# Interface mutations in a nanobody designed against a plant dehydrogenase domain

The target was a rosid protein containing a lactate/malate dehydrogenase N-terminal domain, and the sequence used may represent only one domain of it. The site lay toward the end of this sequence, where a helical segment bearing aromatic side chains and flanked by acidic residues led into a hydrophobic strand.

Target sequence: MCSQEEETKSWKKLINIAVSGAAGMISNHLLFKLAAGEVFGPDQPIALKLLGSERSFQALEGVAMELEDSLFPLLREVSIGIDPYDVFQDVEWALLIGAKP

Starting nanobody sequence: DVQLVESGGGLVQAGGSLGLSCAASGTDFDVIIAGWYRQAPGKQREMVATSLSDGTTKYADSAKGRFTISRDNAKNTVYLQMNSLKPEDTAVYYCNYLFEINSVLARRYWGQGTQVTVSS

A model of the two together, with the target as the first chain:
């Protein structure tokens, strides 16, 4: 820990991020980068809202379990939805890998 | 610079009507979601009406049957027609857009708000 200095650090306000097409191969890599802080920064907590379909729901459950098992400190919540309104209504950012709402 | 400007707010008697509009400028971005939220003094901001890019609309229970959201995509403008207004509709109304800023990323923007006051 190189910078244990006097300055106080705090987490940024939690942001909600939607990801469409979240069960796809490309999405898996991106989800783990998001959770690790490689996209929004190492001090930005996130909640992931995964959009899929009824057909992809089980695959999304598997992805969510893998994300939760990895215990990323920045990842505060993972949720899954098949209704674009429910997934996208409260997000500050969305990643458009698959179908748009 | 993306800017959202609400207009149409004001004072109206109970039972009356108001039309709100929210024009987005400084962008050619496609609209994914456009919506209206409101916040009364001492309360949390709440959704009122939302319009998705596929034409789907959603309304809070308190707004159903009285409020209508519509969009003019050519003008990047979203509207909220509010009828049968009640004193409990008094709030600051905020428009918001979720824009597709590039082929893989969307971001939400909020307006400054417009005051609606419904007198009894």
């Amino acid at each position: 820990m190189c910078s244990q200095e006097e300055e106080t650090k705090s987490w940024k306000k939690l942001i909600n991020i939607a990801v469409s097409g979240a069960a796809g191969m490309i999405s898996n890599h991106l989800l783990f980068k998001l959770a690790a802080g490689e996209v929004f920064g190492p001090d930005q907590p996130i909640a992931l809202k995964l959009l899929g379909s009824e057909r992809s729901f089980q695959a999304l459950e598997g992805v969510a379990m893998e994300l939760e098992d990895s215990l990323f400190p920045l990842l505060r919540e993972v949720s899954i939805g098949i209704d674009p309104y429910d997934v996208f209504q409260d997000v500050e950012w969305a990643l458009l890998i698959g179908a748009k709402p | 610079d993306v800017q959202l400007v609400e207009s149409g707010g004001g004072l109206v008697q109970a039972g009356g009507s108001l039309g709100l509009s929210c024009a987005a400028s400084g962008t050619d971005f496609d609209v994914i979601i456009a919506g209206w939220y409101r916040q009364a003094p001492g309360k949390q901001r709440e959704m009122v009406a939302t319009s998705l890019s596929d034409g789907t609309t959603k309304y809070a229970d308190s707004a159903k049957g009285r409020f209508t959201i519509s969009r003019d995509n050519a003008k990047n403008t979203v509207y909220l027609q509010m009828n049968s207004l009640k004193p409990e509709d008094t709030a600051v109304y905020y428009c918001n857009y979720l824009f597709e800023i590039n082929s893989v990323l969307a971001r939400r923007y909020w307006g400054q708000g417009t005051q609606v006051t419904v007198s009894s």

Residues were numbered sequentially along each chain, not by an antibody convention. All structures and changes in binding came from a computational assessment of predicted interfaces, and none was measured.

Initially, the binder's third complementarity-determining region (CDR3) ran alongside the target strand, with Val104, Ala106 and Arg108 forming backbone hydrogen bonds to target Leu96, Ala94 and Glu92, respectively. CDR2 met target Asp83 and Tyr85, while CDR1 rested against target Phe88, Leu96 and Pro101. Each design introduced binder mutations into the parent sequence, meaning the best design so far, and replaced it only if predicted binding improved.

## 1. Positions 32, 33 and 100

The first design changed isoleucine 32 to arginine, isoleucine 33 to asparagine and glutamate 100 to glutamine. Its predicted affinity came out far behind that of the parent sequence. Binder residue 32 lost contact with target Pro101, residue 33 only grazed target Phe88, and neutral Gln100 gave up the salt bridge to target Lys100. Lost hydrophobic packing and lost charge pairing could both have contributed.

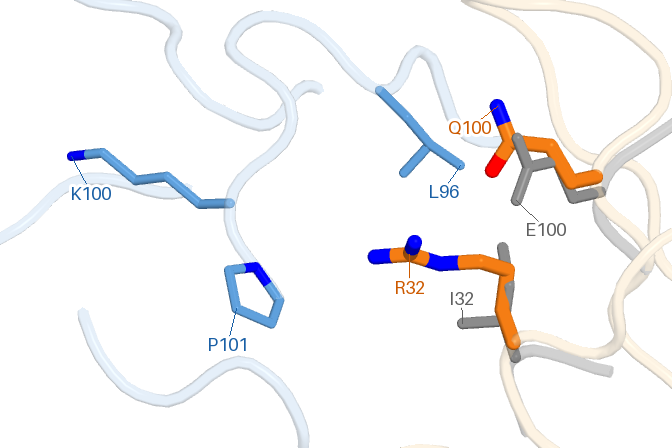
Isoleucine 32 to arginine and glutamate 100 to glutamine, with old side chains in gray, new ones in orange, and target Leu96, Lys100 and Pro101 in blue. The close-ups each come from a single predicted structure, whose polar contacts are dashed; a bond that most other predictions lack is treated as absent in the text.

## 2. Position 58

For lysine 58 to arginine, predicted binding improved relative to the parent sequence. Arginine preserved the salt bridge to target Asp83 and the packing against Tyr85, and also paired with target Asp86. Its broad, positively charged guanidinium group probably spanned this acidic patch better than the amine of lysine. The mutation was carried forward.

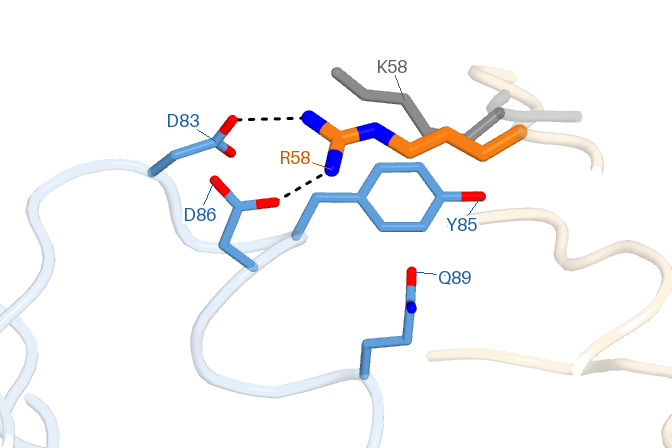
Lysine 58 to arginine, beside target Asp83, Tyr85 and Asp86.

## 3. Positions 52, 58 and 108

When leucine 52 to tryptophan, arginine 58 to tyrosine and arginine 108 to tyrosine were applied together, modelled binding fell sharply. Previously, binder Leu52 had lain against target Tyr85, Arg58 had engaged the acidic patch, and Arg108 had hydrogen-bonded to the target backbone at Phe88, Gln89 and Val91. The variant could not be placed reliably, so any penalty from added bulk or lost charge remained conjecture.

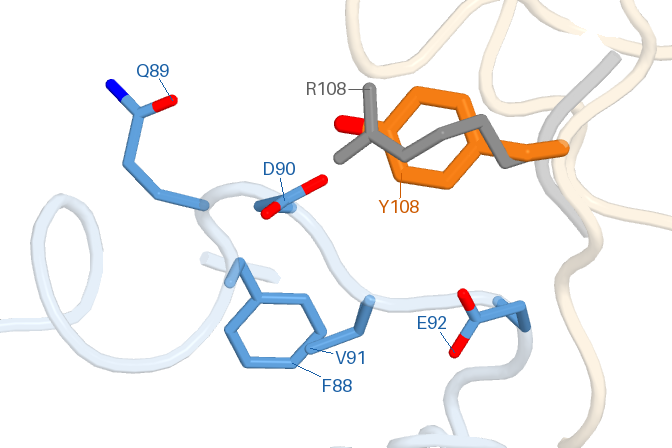
Arginine 108 to tyrosine, with target residues Phe88 through Glu92.

## 4. Positions 56 and 108

The variant combining threonine 56 to serine with arginine 108 to lysine came out ahead of the parent sequence in predicted affinity. Whereas threonine had hardly reached target Tyr85, serine hydrogen-bonded to it through both backbone and side chain. Binder Lys108 reproduced the contacts of arginine, suggesting, without isolating, a benefit from serine. Binder Leu52 also gained packing against target Pro84 and Pro101, although Arg58 lost its bridge to target Asp86. Both mutations were retained.

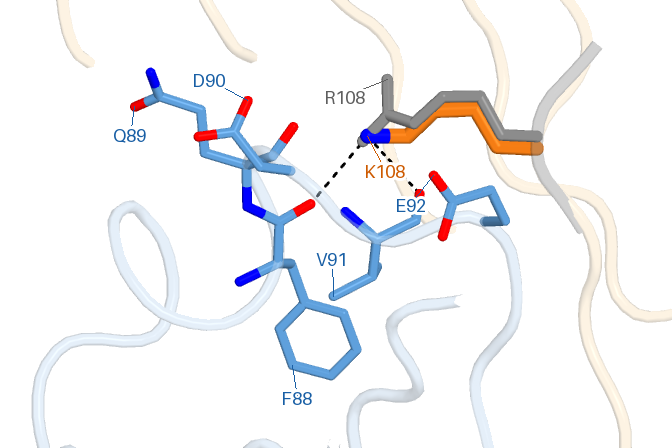
Arginine 108 to lysine, with target residues Phe88 through Glu92.

## 5. Positions 52 and 53

With leucine 52 to aspartate and serine 53 to tyrosine, computed binding deteriorated greatly. In the parent sequence, Leu52 sat against target Pro84, Tyr85 and Pro101, and Ser53 hydrogen-bonded to the backbone of that last proline. A charge and a large ring may have been poorly accommodated there, but no dependable structure emerged to show this.

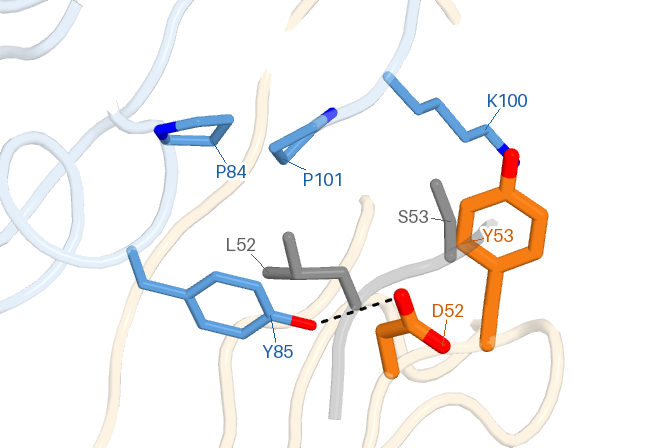
Leucine 52 to aspartate and serine 53 to tyrosine, near target Pro84, Tyr85 and Pro101.

## 6. Positions 58, 105 and 108

Changing arginine 58 to serine, leucine 105 to valine and lysine 108 to tryptophan sent predicted binding steeply down. The arrangement of the new complex was uncertain. The replaced residues had supplied the salt bridge to target Asp83, packing against target Trp93 and hydrogen bonds to the backbone around target Gln89, so several parts of the interface may have suffered at once.

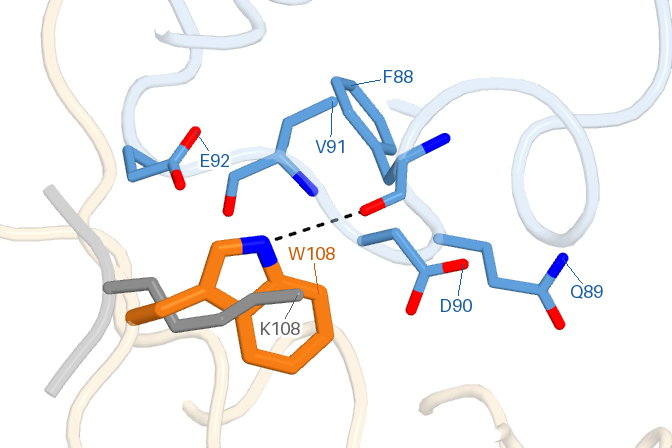
Lysine 108 to tryptophan, with target residues Phe88 through Glu92.

## 7. Positions 52, 105 and 107

This design changed leucine 52 to methionine, leucine 105 to phenylalanine and arginine 107 to glutamine. Its modelled affinity came out about even with the parent sequence, which was kept. Binder Met52 and Gln107 retained their predecessors' contacts, while Phe105 reached beyond target Trp93 to Val39, Phe40 and Leu95. The contacts did not explain why this wider hydrophobic coverage brought no net gain.

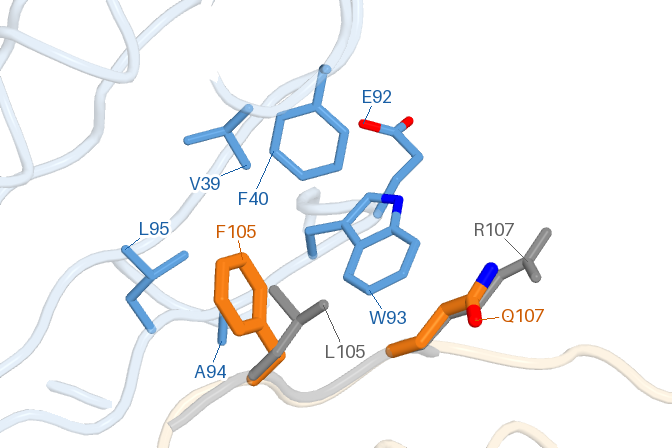
Leucine 105 to phenylalanine and arginine 107 to glutamine, with target Val39, Phe40, Trp93 and Leu95.

## 8. Position 106

For alanine 106 to valine, predicted binding deteriorated severely, and the binder's position could not be established. Alanine had paired its backbone with target Ala94 and packed against target Leu96. Although valine generally suits strands, its branched side chain probably needed more room than the closely paired chains allowed.

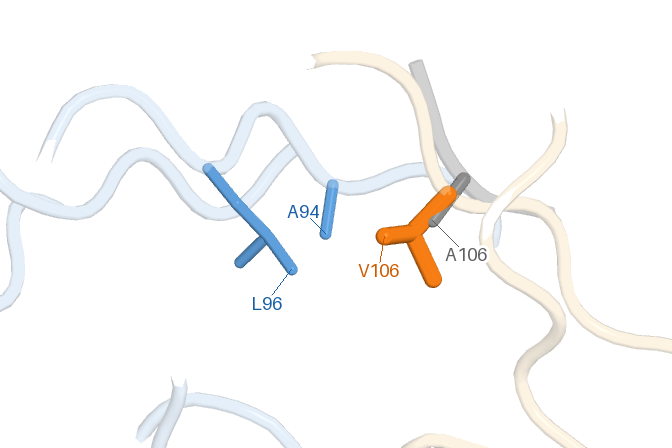
Alanine 106 to valine, beside target Ala94 and Leu96.

## 9. Position 58

When arginine 58 to glycine was applied, expected binding went down. The salt bridge to target Asp83 disappeared, and packing against target Tyr85 dwindled to a marginal contact. As the only mutation, it indicated that the arginine side chain contributed even without its earlier bridge to target Asp86.

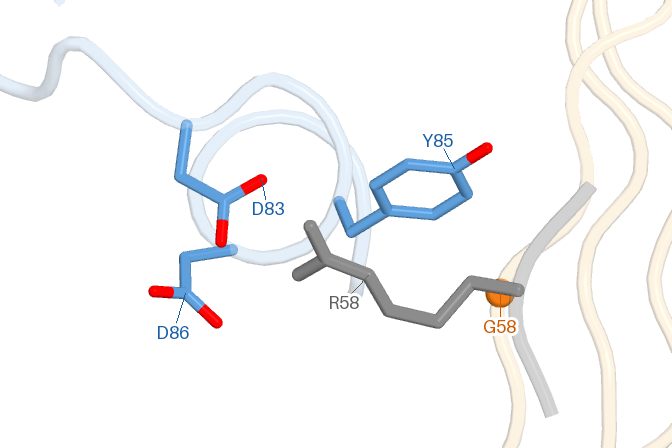
Arginine 58 to glycine, beside target Asp83, Tyr85 and Asp86.

## 10. Positions 52, 58 and 105

The variant with leucine 52 to tryptophan, arginine 58 to leucine and leucine 105 to glutamine trailed the parent sequence in computed affinity. Binder Trp52 extended its packing to target Phe88 and Gln89. However, Leu58 could not pair with target Asp83, despite still touching Tyr85, and polar Gln105 only skimmed the target strand around Trp93. These losses apparently outweighed any benefit from the larger ring.

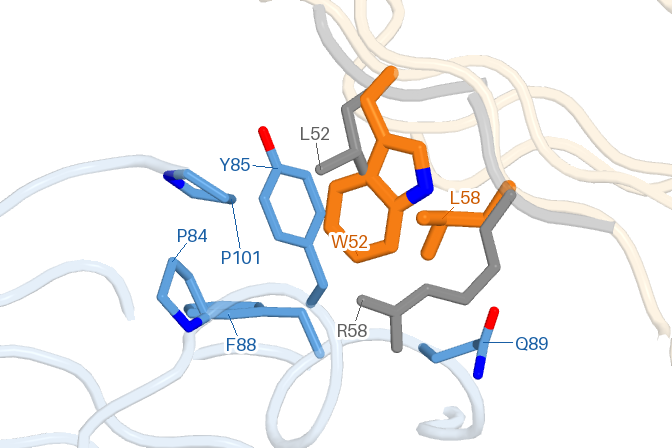
Leucine 52 to tryptophan and arginine 58 to leucine near target Pro84, Tyr85, Phe88, Gln89 and Pro101, with the parent binder superimposed on the new pose.

## 11. Position 106

With alanine 106 to proline, modelled binding deteriorated greatly, and no trustworthy complex was obtained. Proline lacks an amide hydrogen and constrains the backbone, so it probably disrupted the pairing with target Ala94. Together with the valine result, this suggested a need for both a small side chain and an ordinary backbone.

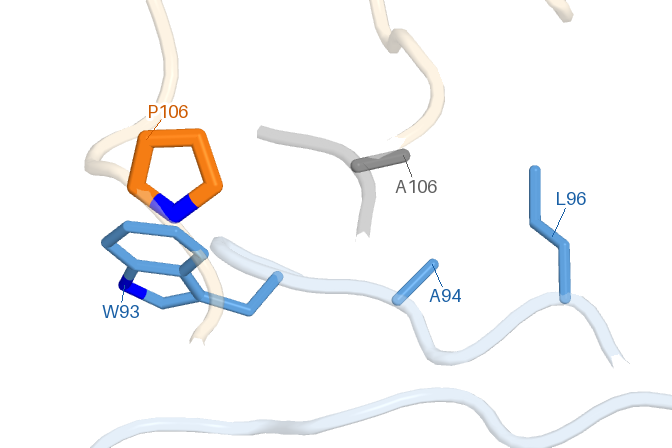
Alanine 106 to proline near target Trp93, Ala94 and Leu96, with the variant superimposed on the parent pose.

## 12. Positions 33 and 50

Introducing isoleucine 33 to valine and threonine 50 to aspartate lowered predicted binding by a wide margin. Isoleucine had touched target Phe88 and Pro101, and threonine had touched target Tyr85, but neither replacement maintained a stable contact. Valine may have been too short, and aspartate ill suited to an aromatic surface bordered by acids, though their effects could not be separated.

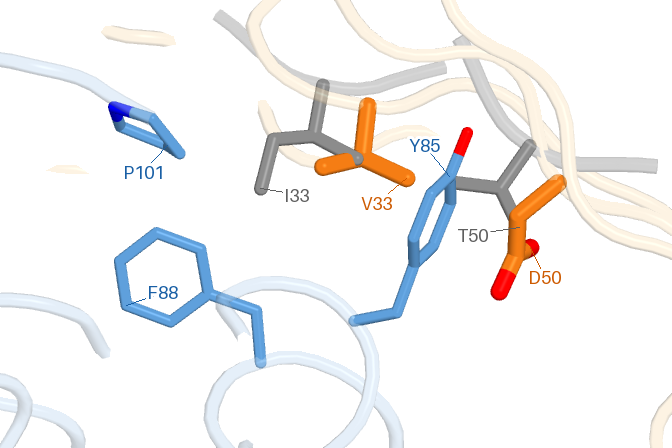
Isoleucine 33 to valine and threonine 50 to aspartate, with target Tyr85, Phe88 and Pro101.

## 13. Positions 52 and 58

The predicted affinity of the design carrying leucine 52 to phenylalanine and arginine 58 to glutamate came out behind that of the parent sequence. Binder Phe52 still met target Tyr85 and Pro101 but missed Pro84. Glutamate removed the bridge to target Asp83 and placed a negative charge near target Asp86, making repulsion a plausible contributor.

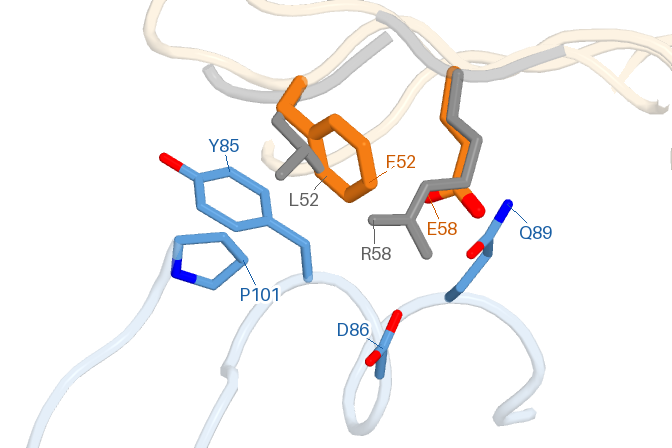
Leucine 52 to phenylalanine and arginine 58 to glutamate near target Tyr85, Asp86 and Pro101, with the parent binder superimposed on the new pose.

## 14. Positions 53 and 58

For serine 53 to asparagine with arginine 58 to glycine, computed binding weakened. Asparagine preserved the backbone pairing with target Pro101 but lost the hydrogen bond made by the serine side chain. Glycine again abolished the bridge to target Asp83, and because it had been unfavorable alone, the asparagine's contribution was unclear.

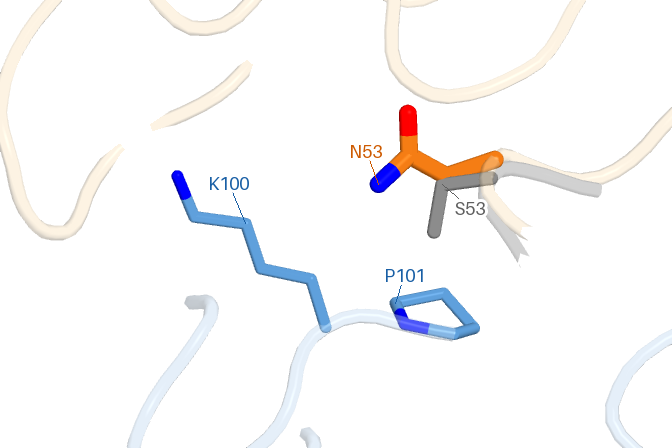
Serine 53 to asparagine, beside target Lys100 and Pro101.

## 15. Positions 54, 56 and 58

When aspartate 54 to glutamate, serine 56 to asparagine and arginine 58 to isoleucine were combined, predicted binding dropped steeply. Binder Asp54 had only brushed target Pro101, whereas Ser56 and Arg58 had engaged target Tyr85 and Asp83. Disturbing those latter interactions was a plausible cause, but the new geometry was too uncertain to interpret.

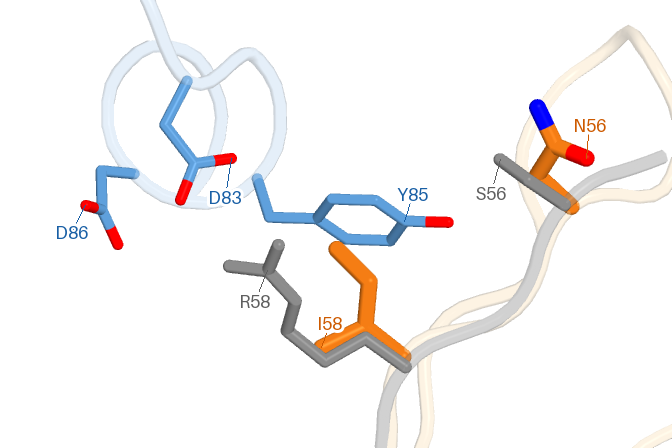
Arginine 58 to isoleucine and serine 56 to asparagine near target Asp83, Tyr85 and Asp86, with the variant superimposed on the parent pose.

## 16. Position 107

The arginine 107 to tyrosine variant came out roughly level with the parent sequence in expected affinity and was not adopted. Both side chains lay against target Trp93, as glutamine had in design 7. This position therefore seemed to accept varied packing partners for the tryptophan without requiring a positive charge.

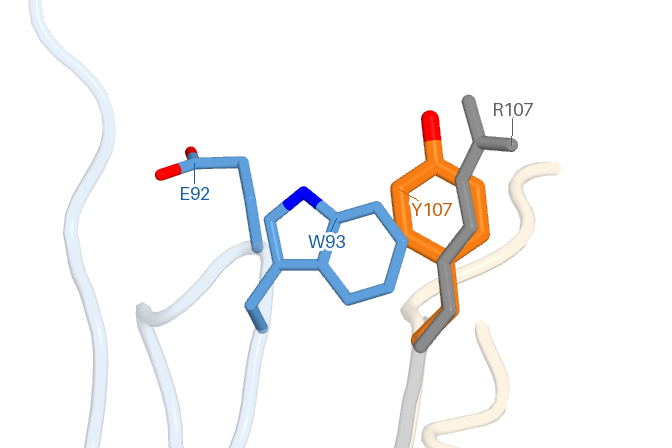
Arginine 107 to tyrosine, beside target Glu92 and Trp93.

## 17. Position 56

With serine 56 to asparagine alone, predicted binding deteriorated. The backbone hydrogen bond to target Tyr85 survived, but the side chain exchanged its hydrogen bond for packing, and binder Ile32 and Leu52 lost their packing against target Pro101. The compact serine seemed better able to position a hydrogen-bonding group here than asparagine or the original threonine.

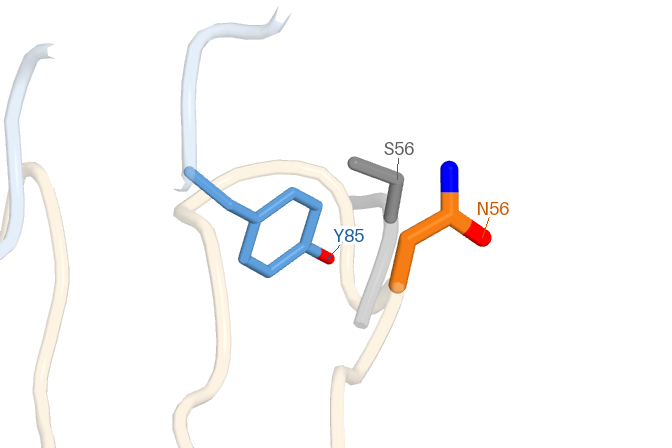
Serine 56 to asparagine, beside target Tyr85.

## 18. Positions 29, 33 and 105

When phenylalanine 29 to tyrosine, isoleucine 33 to leucine and leucine 105 to tryptophan were applied, modelled binding went up. Where binder Leu105 had packed only against target Trp93, tryptophan also covered target Leu34, Val39, Phe40, Ala94 and Leu95. Binder residue 33 shifted from target Phe88 and Pro101 to Tyr85 and Gln89, and binder Thr50 gained a hydrogen bond to that glutamine. Binder residue 29 had no persistent target contact before or after. The fit of the large indole ring to a hydrophobic patch was a plausible explanation, although no design isolated it. All three mutations were carried forward.

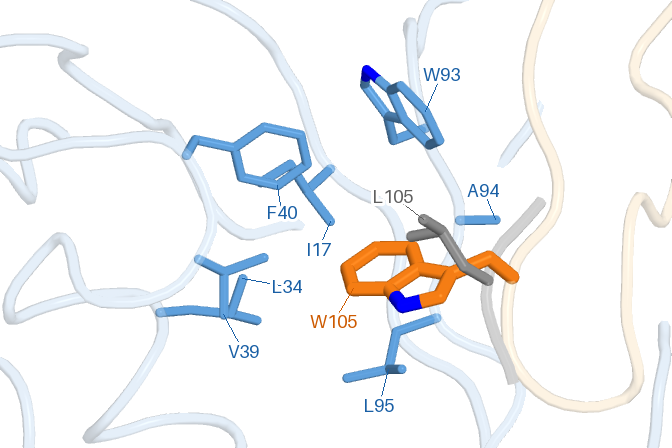
Leucine 105 to tryptophan, with target Leu34, Val39, Phe40, Trp93, Ala94 and Leu95.

## 19. Position 101

Set against the new parent sequence, the isoleucine 101 to histidine variant came out behind in predicted affinity. This CDR3 isoleucine had rested on target Trp93, whereas the more polar histidine made no lasting contact. The loss of hydrophobic packing probably accounted for the decline.

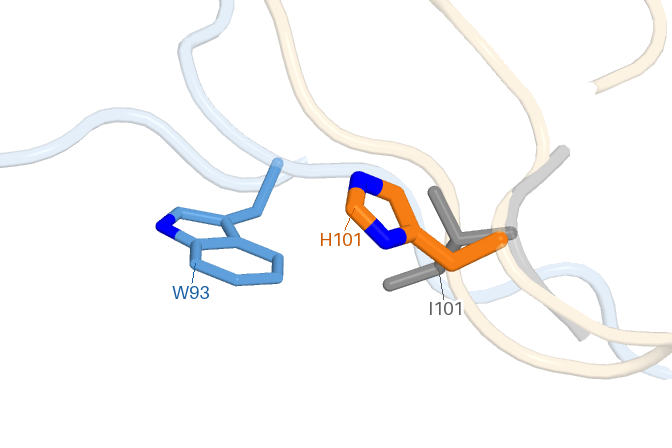
Isoleucine 101 to histidine, beside target Trp93.

## The resulting interface

Design 18 was the best overall, with predicted binding far better than that of the starting nanobody. It carried phenylalanine 29 to tyrosine, isoleucine 33 to leucine, threonine 56 to serine, lysine 58 to arginine, leucine 105 to tryptophan and arginine 108 to lysine, and its interface was modelled with confidence.

Final sequence: DVQLVESGGGLVQAGGSLGLSCAASGTDYDVILAGWYRQAPGKQREMVATSLSDGSTRYADSAKGRFTISRDNAKNTVYLQMNSLKPEDTAVYYCNYLFEINSVWARKYWGQGTQVTVSS

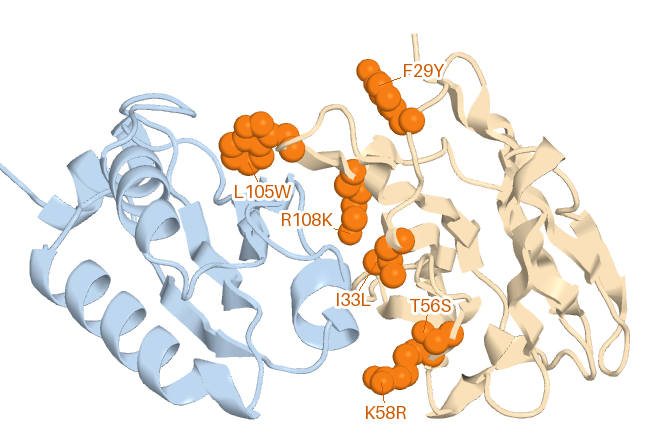
The final complex, with the target in pale blue, the binder in pale orange and side chains that differ from the start as orange spheres.

Along the target strand, the predictions favored a CDR3 that kept its backbone pairing, with a small alanine at binder position 106 and a hydrophobic isoleucine at 101. The best design placed tryptophan at 105 against the hydrophobic patch around target Trp93, although a design with phenylalanine there gave no net gain. Lysine or arginine at 108 supplied hydrogen bonds to the target backbone, while 107 was tolerant.

Around the target helix, the predictions favored arginine at binder position 58 to pair with target Asp83 and serine at 56 to hydrogen-bond to target Tyr85, supported by uncharged packing residues at binder positions 33, 50 and 52. They disfavored valine or proline at 106, histidine at 101, asparagine at 56 and loss of the positive charge at 58. On the weaker evidence of combined mutations, they also argued against aspartate at 50 or 52, aromatic residues at 108, and giving up hydrophobic CDR1 packing together with the salt bridge from binder Glu100 to target Lys100.